Target, a bacterial DUF507 family protein: MTRAYEEIIDFIAAGTTPKRVIAFQPSEEVKARVADLIHREKTNGLSSEESSELNQYLQLEHLMRLAKARARAHLADEQLH

Starting antibody Fv, numbered sequentially along each chain: VH: QVQLQESGPGLVKPSETLSLTCTVSGFSVSTVWLHWVRQAPGKGLEWLGVIMRGGLTDYNTPFTSRLTISVDTSKNQFSLKLSSVTAADTAVYYCARLFLGALAHWGQGTLVTVSS VL: EIVLTQSPDFQSVTPKEKVTITCRASQSVSKGLHWYQQKPDQSPKLLIKHASFLQSGIPSRFSGSGSGTDFTLTINSLEAEDAATYYCQQNYGSPQTFGQGTKLEIK

Predicted starting complex, target first:
């Protein structure tokens, strides 16, 4: 099974541009996986592996929010050139 | 069990550099996003900054010229340095670990007084 | 910078009553709003993450709700040990910010 954060890693590894960073959204499969992990945390608890997966995803998603802010600044500067 | 402990001098003279360490146990520092938060006596909480994986940092705007957060993986420690301190920097300083999207683990805090 | 404004600043409450604390963000933080409890001479303690998710080990009398700009922390039958200062915090934007705090005392 592909872990929830692997899509973000693959997106970065393929190379990117400010426009692509701003547009990045997780796939429906990743959204469903994350929702499942969150639901199970609230009901049955997570294994250590599942908790690590969710934590790593949340860290990378947070980093992507920061990167999107920086990418927007880049596009604003380019338009002012 | 994750544990965080701040340490450093309790008294710093104005214009000098405040220097603190945060020792992490239970996890490797390479896997930890570590935040520093302070609280002036009788006041609220103020976020100072974070060090992320790979040493990337993000600092609160008023501190960008004075604050350095760093990591020493060999000692399993994070450090905070705040230069050119004044009485306004007197506070309890906390280190805190981001886990599952929020600051789930906090040190006990250490009071630093800036006084002549 | 995203400013978080809590209400009330202070409240004196009777045990077993329901307490509601609000946090309003100056712009949307989606669900990136978290609640902490701080007792005198102690470190802050995470209560609620992502607006509504109860942290492990926190009593079920605590709950949170909201999204966007308006958030609520509820204590659904106050206990004596709940006397503390409560802070909301957002990490959706940079810099991260805390509300000014709400102090609860027991009558």
């Amino acid at each position: 099974m592909t872990r929830a954060y692997e899509e973000i890693i693959d997106f970065i590894a393929a190379g990117t541009t400010p426009k692509r960073v701003i547009a990045f959204q997780p796939s429906e499969e990743v959204k469903a996986r994350v929702a499942d992990l969150i639901h199970r945390e609230k009901t049955n608890g997570l294994s250590s592996e599942e908790s690590s997966e969710l934590n790593q995803y949340l860290q990378l998603e947070h980093l992507m929010r920061l990167a999107k802010a920086r990418a927007r600044a880049h596009l604003a500067d380019e338009q002012l050139h | 069990q994750v544990q965080l402990q701040e340490s450093g001098p309790g008294l710093v003279k104005p214009s000098e550099t405040l220097s603190l360490t945060c020792t992490v146990s239970g996890f490797s520092v390479s896997t930890v996003w570590l935040h520093w938060v302070r609280q002036a006596p009788g006041k609220g909480l103020e976020w100072l900054g974070v060090i992320m994986r790979g040493g990337l940092t993000d600092y609160n705007t008023p501190f960008t010229s004075r604050l350095t957060i760093s990591v020493d993986t060999s000692k399993n420690q994070f450090s905070l340095k705040l230069s050119s301190v004044t009485a306004a920097d007197t506070a309890v300083y906390y280190c805190a670990r981001l886990f599952l999207g929020a600051l789930a683990h906090w040190g006990q805090g250490t009071l630093v007084t800036v006084s002549s | 910078e995203i400013v978080l404004t809590q209400s009330p600043d202070f409240q004196s409450v009777t045990p077993k009553e329901k307490v509601t604390i609000t946090c309003r963000a100056s712009q949307s933080v989606s669900k990136g709003l978290h609640w902490y409890q701080q007792k005198p001479d102690q470190s802050p303690k995470l209560l609620i993450k992502h607006a509504s998710f109860l942290q492990s080990g926190i009593p079920s009398r605590f709950s949170g709700s909201g999204s966007g700009t308006d958030f609520t922390l509820t204590i659904n039958s106050l206990e004596a040990e709940d006397a503390a200062t409560y802070y909301c915090q957002q990490n959706y934007g940079s810099p991260q910010t805390f509300g000014q705090g709400t102090k609860l005392e027991i009558k």

All structures and outcomes here are computational predictions, and none has been tested at the bench.

## Variant 1: H:Gly101Leu

The substitution puts leucine in CDR-H3 at H:Gly101, which only grazes target Leu58 (H: and L: mark the binder's heavy and light chains; target residues have no prefix). The variant ranks lower than the starting design, which remains the incumbent. The complex cannot be modelled with confidence, so there are no new contacts to read. The loop may need glycine's small size or backbone freedom.

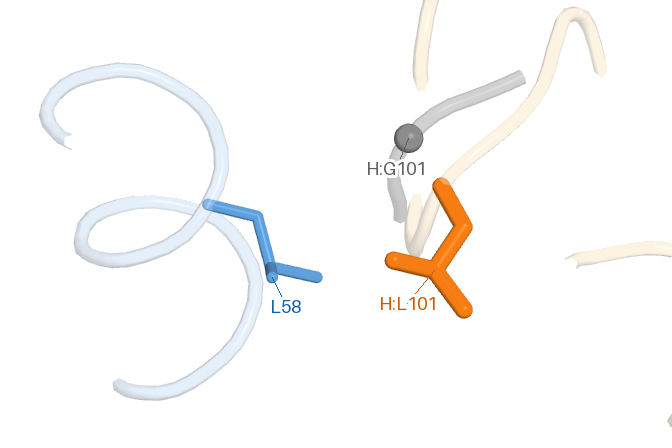
H:Gly101Leu beside target Leu58, with the old side chain in gray, the new one in orange and the target in blue. These views use one predicted model apiece and draw its polar contacts as dashes; some don't hold up in repeat predictions, and the text doesn't count them.

## Variant 2: H:Leu100Met

Methionine replaces H:Leu100, a CDR-H3 residue that rests against target Leu54 and Asn55 and makes a backbone hydrogen bond to Asn55. Predicted affinity decreases. No reliable binding geometry emerges, but one possibility is that flexible, unbranched methionine fits this helical surface less snugly than leucine.

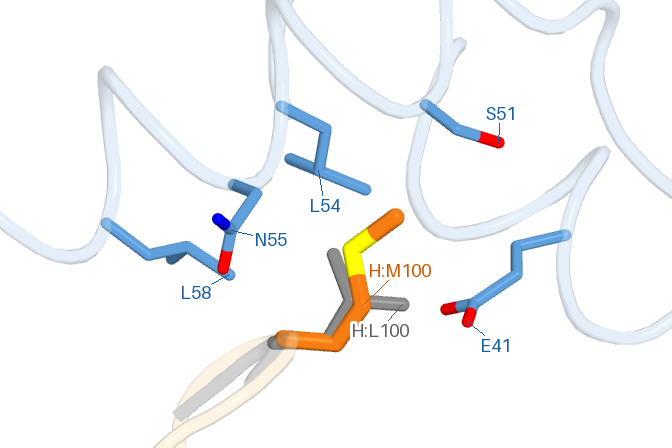
H:Leu100Met with target Glu41, Ser51, Leu54, Asn55 and Leu58.

## Variant 3: H:Gly101Ile

H:Gly101, in marginal contact with target Leu58, now becomes isoleucine. This comes out behind in the prediction, and its placement on the target is uncertain. As with leucine, a hydrophobic neighbour is not enough to make a hydrophobic side chain useful, perhaps because the added bulk distorts the loop.

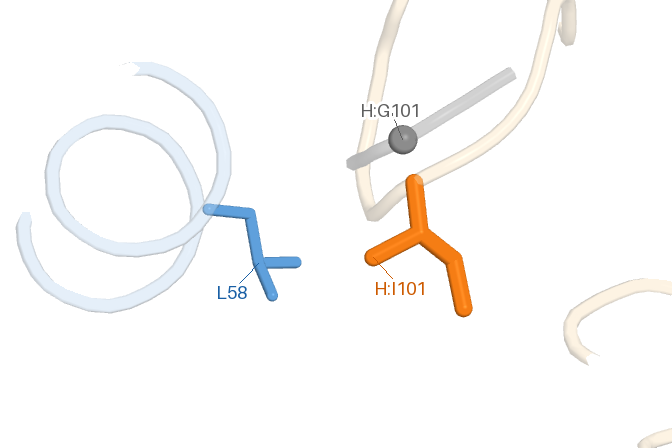
H:Gly101Ile next to target Leu58.

## Variant 4: H:Trp33Gln

Glutamine takes the place of H:Trp33 in CDR-H1, whose indole lies across target Gln59, His62 and Leu63. The variant ranks lower and yields no dependable pose. Tryptophan spans neighbouring turns of the target helix, a stretch that a narrow polar side chain probably cannot cover.

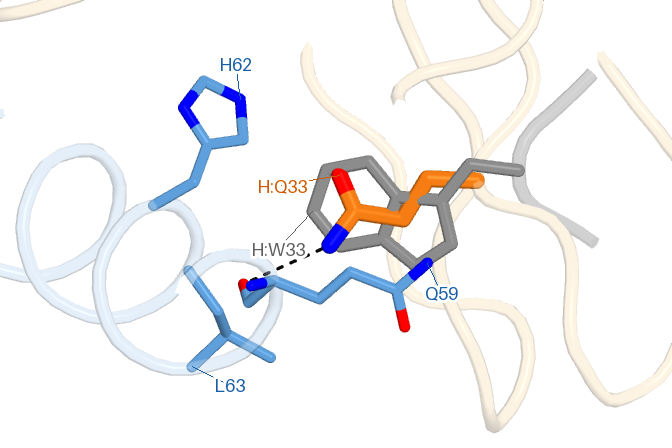
H:Trp33Gln with target Gln59, His62 and Leu63.

## Variant 5: H:Phe99Asn and L:Asn91Leu

H:Phe99 in CDR-H3, which leans on target Asn55, becomes asparagine. L:Asn91 in CDR-L3, which contacts His62 and makes a backbone hydrogen bond to Arg65, becomes leucine. With the pair, predicted affinity decreases. The modelled complex is too uncertain to interpret, and the cost could come from removing the aromatic ring, replacing the polar amide near His62, or both.

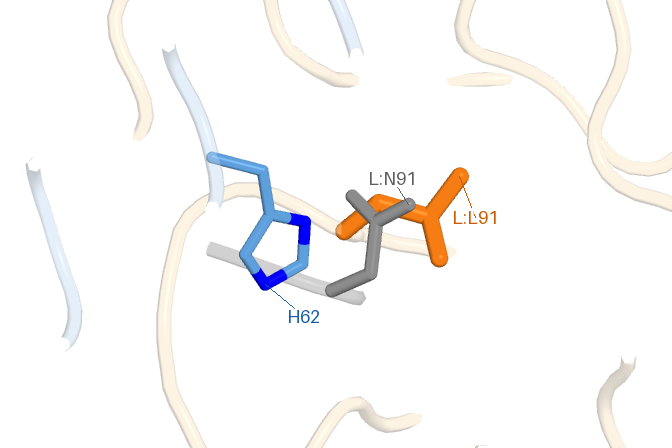
L:Asn91Leu beside target His62.

## Variant 6: H:Trp33Ser

This substitution shrinks H:Trp33 to serine, removing the rings that cover target Gln59, His62 and Leu63. It comes out behind in the prediction, leaving the starting design as the incumbent. Again the binder has no trustworthy placement. Together with the glutamine result, this suggests that the position needs a broad packing surface.

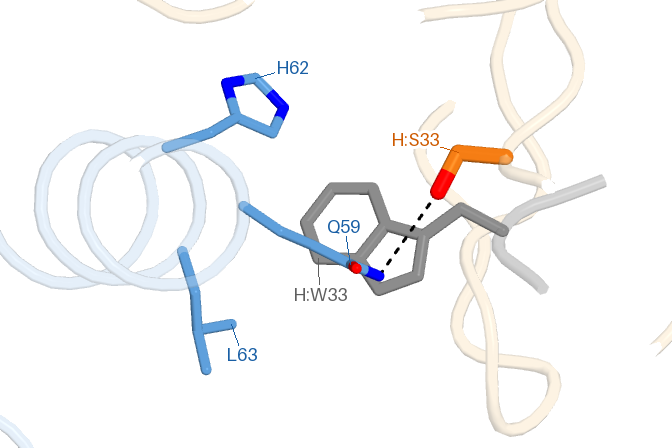
H:Trp33Ser with target Gln59, His62 and Leu63.

## Variant 7: H:Arg53Phe

H:Arg53 in CDR-H2, which only brushes target Gln56 and Gln59, changes to phenylalanine. Predicted affinity increases sharply, and the variant becomes the incumbent. The new ring settles against target Leu60. The likely benefit is that a flexible, charged side chain with little to do gives way to one that buries hydrophobic surface on the helix.

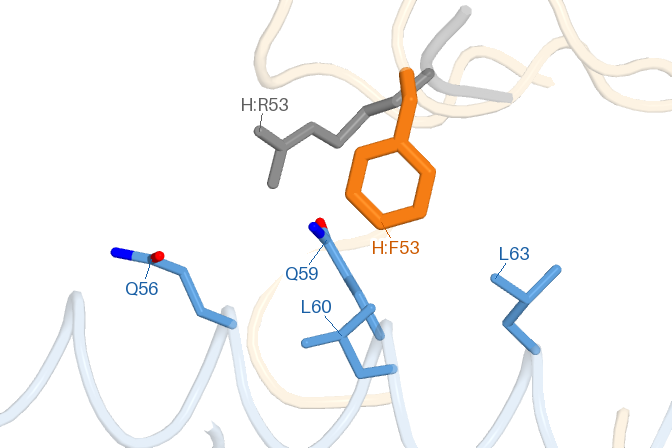
H:Arg53Phe among target Gln56, Gln59, Leu60 and Leu63.

## Variant 8: H:Asp58Arg

Arginine reverses the charge of H:Asp58, a CDR-H2 residue in faint contact with target Leu66. The variant ranks far lower than the new incumbent. Without a credible pose, contacts cannot explain the drop. Repulsion from nearby target Arg70 is plausible, as is difficulty accommodating the longer side chain.

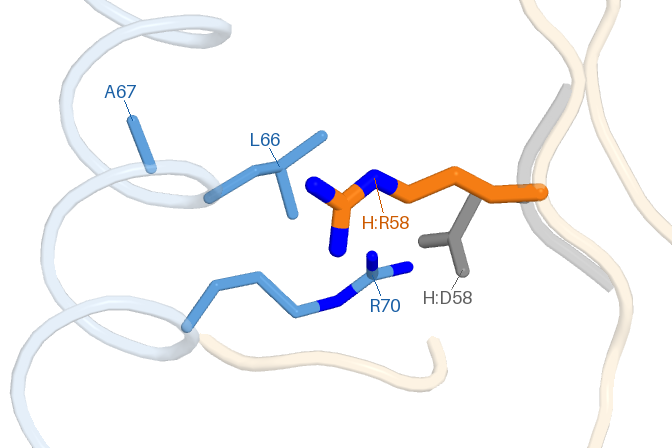
H:Asp58Arg laid onto the earlier design's pose, with target Leu66, Ala67 and Arg70.

## Variant 9: L:Gln96His

Histidine replaces L:Gln96 in CDR-L3, which just reaches target His62. The result falls far behind in the prediction. L:His96 both presses against His62 and hydrogen bonds to it, while L:Asn91 loses its packing against that same residue. The new ring may displace a better arrangement, although this exchange hardly accounts for so large a loss.

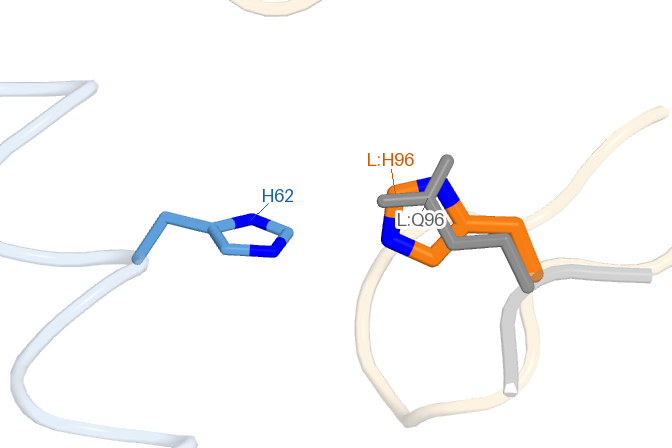
L:Gln96His beside target His62.

## Variant 10: L:Gly32Tyr and L:Tyr92Phe

L:Gly32 in CDR-L1, with no consistent target contact, becomes tyrosine. L:Tyr92 in CDR-L3, which lies against target Arg65 and makes a backbone hydrogen bond to it, becomes phenylalanine. The variant comes out ahead in the prediction, and both substitutions join H:Arg53Phe in the incumbent.

L:Tyr32 hydrogen bonds to Glu61 and rests against Arg65, while L:Phe92 keeps the earlier interactions without a hydroxyl. The added contacts make L:Tyr32 the likelier contributor, but neither substitution is tested alone.

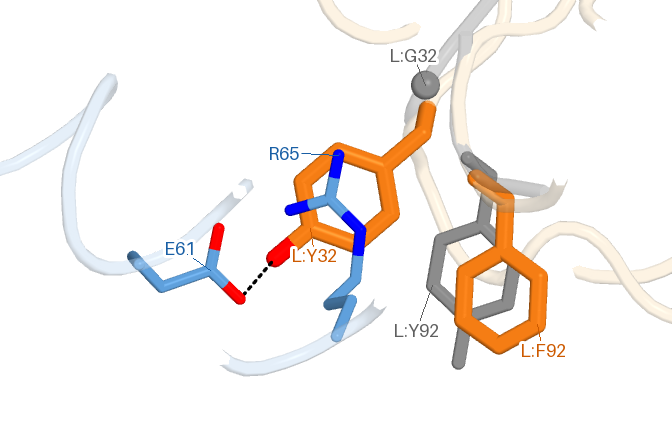
L:Gly32Tyr and L:Tyr92Phe with target Glu61 and Arg65.

## Variant 11: H:Trp33Gln and L:Phe92Asp

Glutamine replaces H:Trp33 over target Gln59, His62 and Leu63, and aspartate replaces L:Phe92, which meets Arg65 through packing and a backbone hydrogen bond. Predicted affinity decreases steeply.

H:Gln33 makes only a backbone hydrogen bond to Gln59, and L:Asp92 forms a salt bridge with Arg65. Elsewhere, L:Phe53 loses contact with Glu41. The polar interactions apparently cannot repay the lost aromatic packing. H:Trp33Gln is unfavourable alone in variant 4, so the aspartate's own effect is unclear.

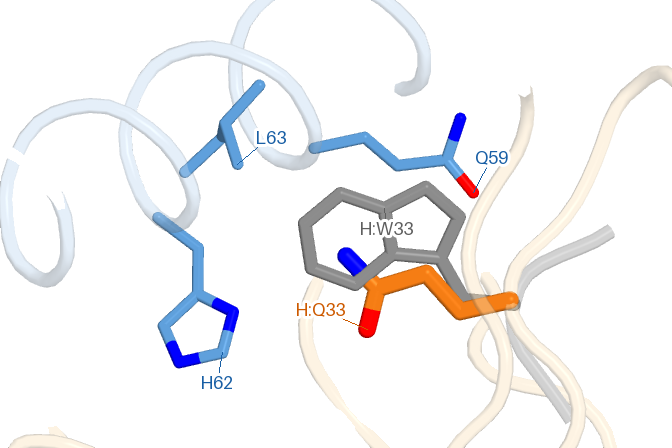
H:Trp33Gln near target Gln59, His62 and Leu63.

## Variant 12: H:Gly101Asp

Aspartate brings a negative charge to H:Gly101, at the edge of target Leu58. This variant ranks lower than the incumbent.

H:Asp101 contacts Leu58, hydrogen bonds to His62 and forms a salt bridge with Arg65, and H:Leu100 now reaches Leu58 too. However, the carboxylate sits near the like charge of Glu61, and L:Phe92 loses its backbone hydrogen bond to Arg65. Repulsion may contribute, but since leucine and isoleucine also fall behind, the simplest inference is that this loop fits best with glycine.

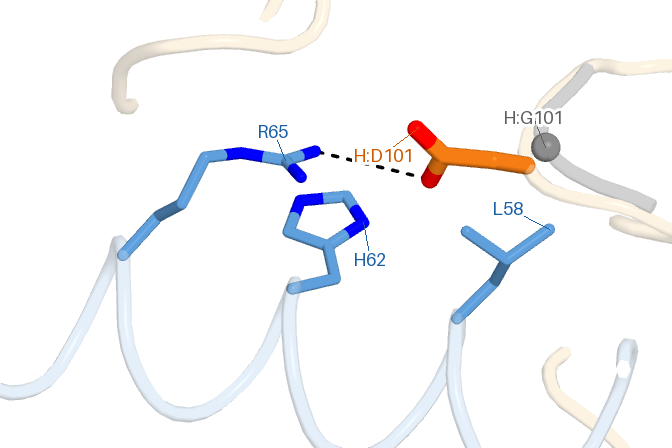
H:Gly101Asp with target Leu58, His62 and Arg65.

## Variant 13: H:Thr31Arg and L:Phe53Tyr

H:Thr31 in CDR-H1, lightly touching target Gln59, becomes arginine. L:Phe53 in CDR-L2, seated against Ile38, Glu41 and Lys42, becomes tyrosine. Together they come out behind in the prediction.

H:Arg31 only skims Gln56 and Gln59, and L:Tyr53 retains just the Ile38 contact. The hydroxyl may shift the ring off its seat while the arginine adds little, though their effects cannot be separated.

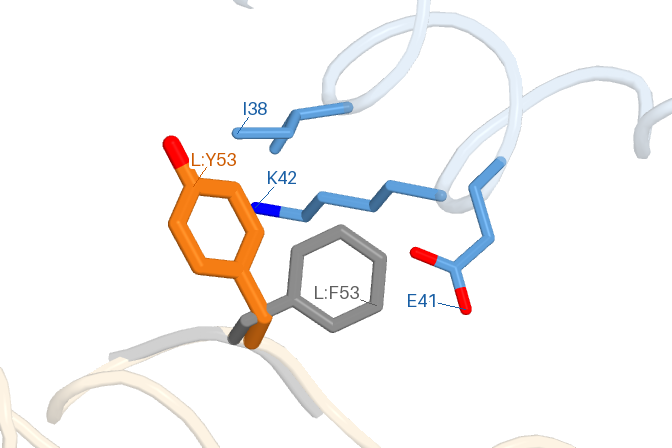
L:Phe53Tyr with target Ile38, Glu41 and Lys42.

## Variant 14: H:Trp33Asn

H:Trp33, spanning target Gln59, His62 and Leu63, changes to asparagine. A large decrease in predicted affinity follows.

H:Asn33 stays against Gln59, and both it and H:Thr31 gain backbone hydrogen bonds to that residue. The contacts with His62 and Leu63 disappear, as does the packing of L:Asn91 against His62. Like the other replacements here, this points to the indole's coverage being worth more than extra hydrogen bonds.

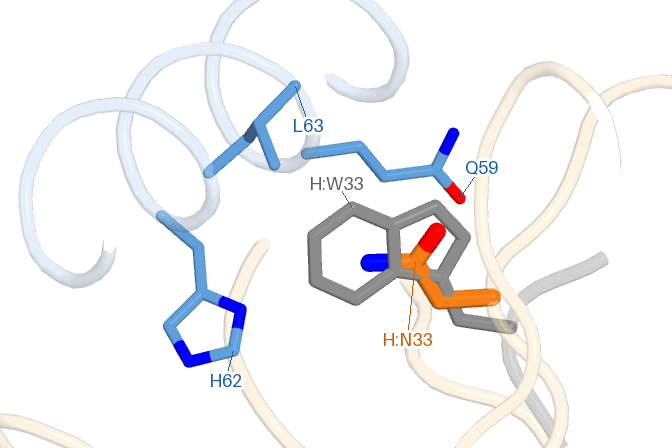
H:Trp33Asn with target Gln59, His62 and Leu63.

## Variant 15: H:Val32Asn

Asparagine replaces H:Val32, a CDR-H1 residue with no persistent target contact. The variant ranks higher and becomes the incumbent.

H:Asn32 itself makes only glancing contact with target Asn55 and Gln59, but its neighbour H:Thr31 gains a backbone hydrogen bond to Gln59. The benefit may be indirect, with asparagine helping the loop sit against the helix while H:Trp33 stays in place.

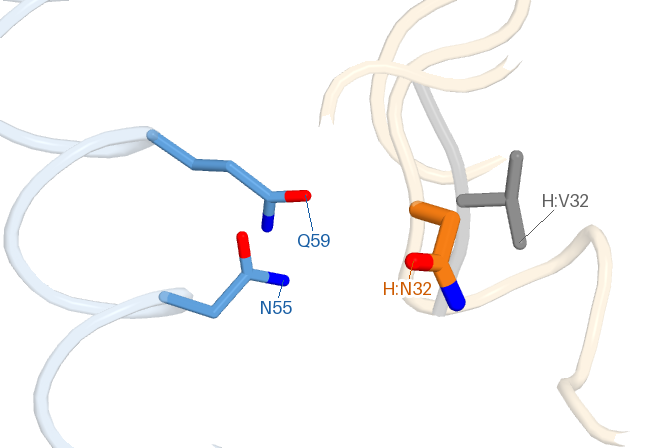
H:Val32Asn near target Asn55 and Gln59.

## Variant 16: H:Leu100Ile and L:Tyr32Asn

Isoleucine replaces H:Leu100, which contacts target Leu54 and Asn55 and has a backbone hydrogen bond to the latter. Asparagine replaces L:Tyr32, the partner of Glu61 and Arg65. Predicted affinity decreases, and neither substitution is kept.

H:Ile100 preserves the leucine's interactions and adds Ser51. L:Asn32 loses the Glu61 hydrogen bond and scarcely reaches Arg65, and L:Phe53 loses contact with Glu41. Shortening the tyrosine looks the likelier cause, but the pairing leaves that unproven.

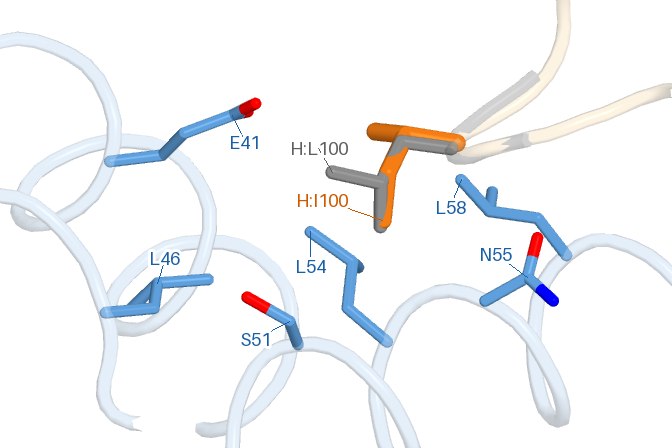
H:Leu100Ile with target Glu41, Leu46, Ser51, Leu54, Asn55 and Leu58.

## The final design

Variant 15 is the best overall. It carries H:Val32Asn, H:Arg53Phe, L:Gly32Tyr and L:Tyr92Phe, ranks far higher than the start, and has a confidently predicted interface.

Its sequence: VH: QVQLQESGPGLVKPSETLSLTCTVSGFSVSTNWLHWVRQAPGKGLEWLGVIMFGGLTDYNTPFTSRLTISVDTSKNQFSLKLSSVTAADTAVYYCARLFLGALAHWGQGTLVTVSS VL: EIVLTQSPDFQSVTPKEKVTITCRASQSVSKYLHWYQQKPDQSPKLLIKHASFLQSGIPSRFSGSGSGTDFTLTINSLEAEDAATYYCQQNFGSPQTFGQGTKLEIK

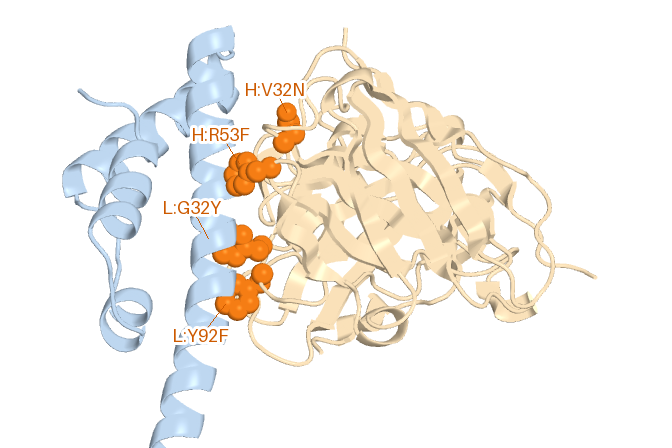
The whole final complex, with the target in pale blue, the binder in pale orange and the side chains that differ from the start as orange spheres.

## What the predictions favour

The predictions favour aromatic and hydrophobic side chains laid along the target's helical surface from Leu54 to Leu66. On the heavy chain, H:Trp33 covers Gln59, His62 and Leu63, and H:Phe53 meets Gln59 and Leu60. H:Met52 contacts Leu66, while H:Phe99 and H:Leu100 sit around Asn55, with the leucine also reaching Leu54.

On the light chain, the rings of L:Tyr32 and L:Phe92 rest against Arg65, and the tyrosine also hydrogen bonds to Glu61. L:Asn91 makes backbone hydrogen bonds to His62 and Arg65. L:Phe53 covers Ile38, Glu41 and Lys42, and framework residue L:Lys49 forms a salt bridge with Glu41.

Positions with little direct contact matter too: the predictions prefer H:Asn32, H:Asp58, H:Gly101 and L:Gln96 to the alternatives tried. They disfavour smaller polar residues in place of H:Trp33, bulk or negative charge at H:Gly101, arginine at H:Asp58, methionine at H:Leu100 and histidine at L:Gln96. New hydrogen bonds and salt bridges tend not to pay when they displace existing interactions, and predicted affinity increases where contacts are added with the aromatic packing intact.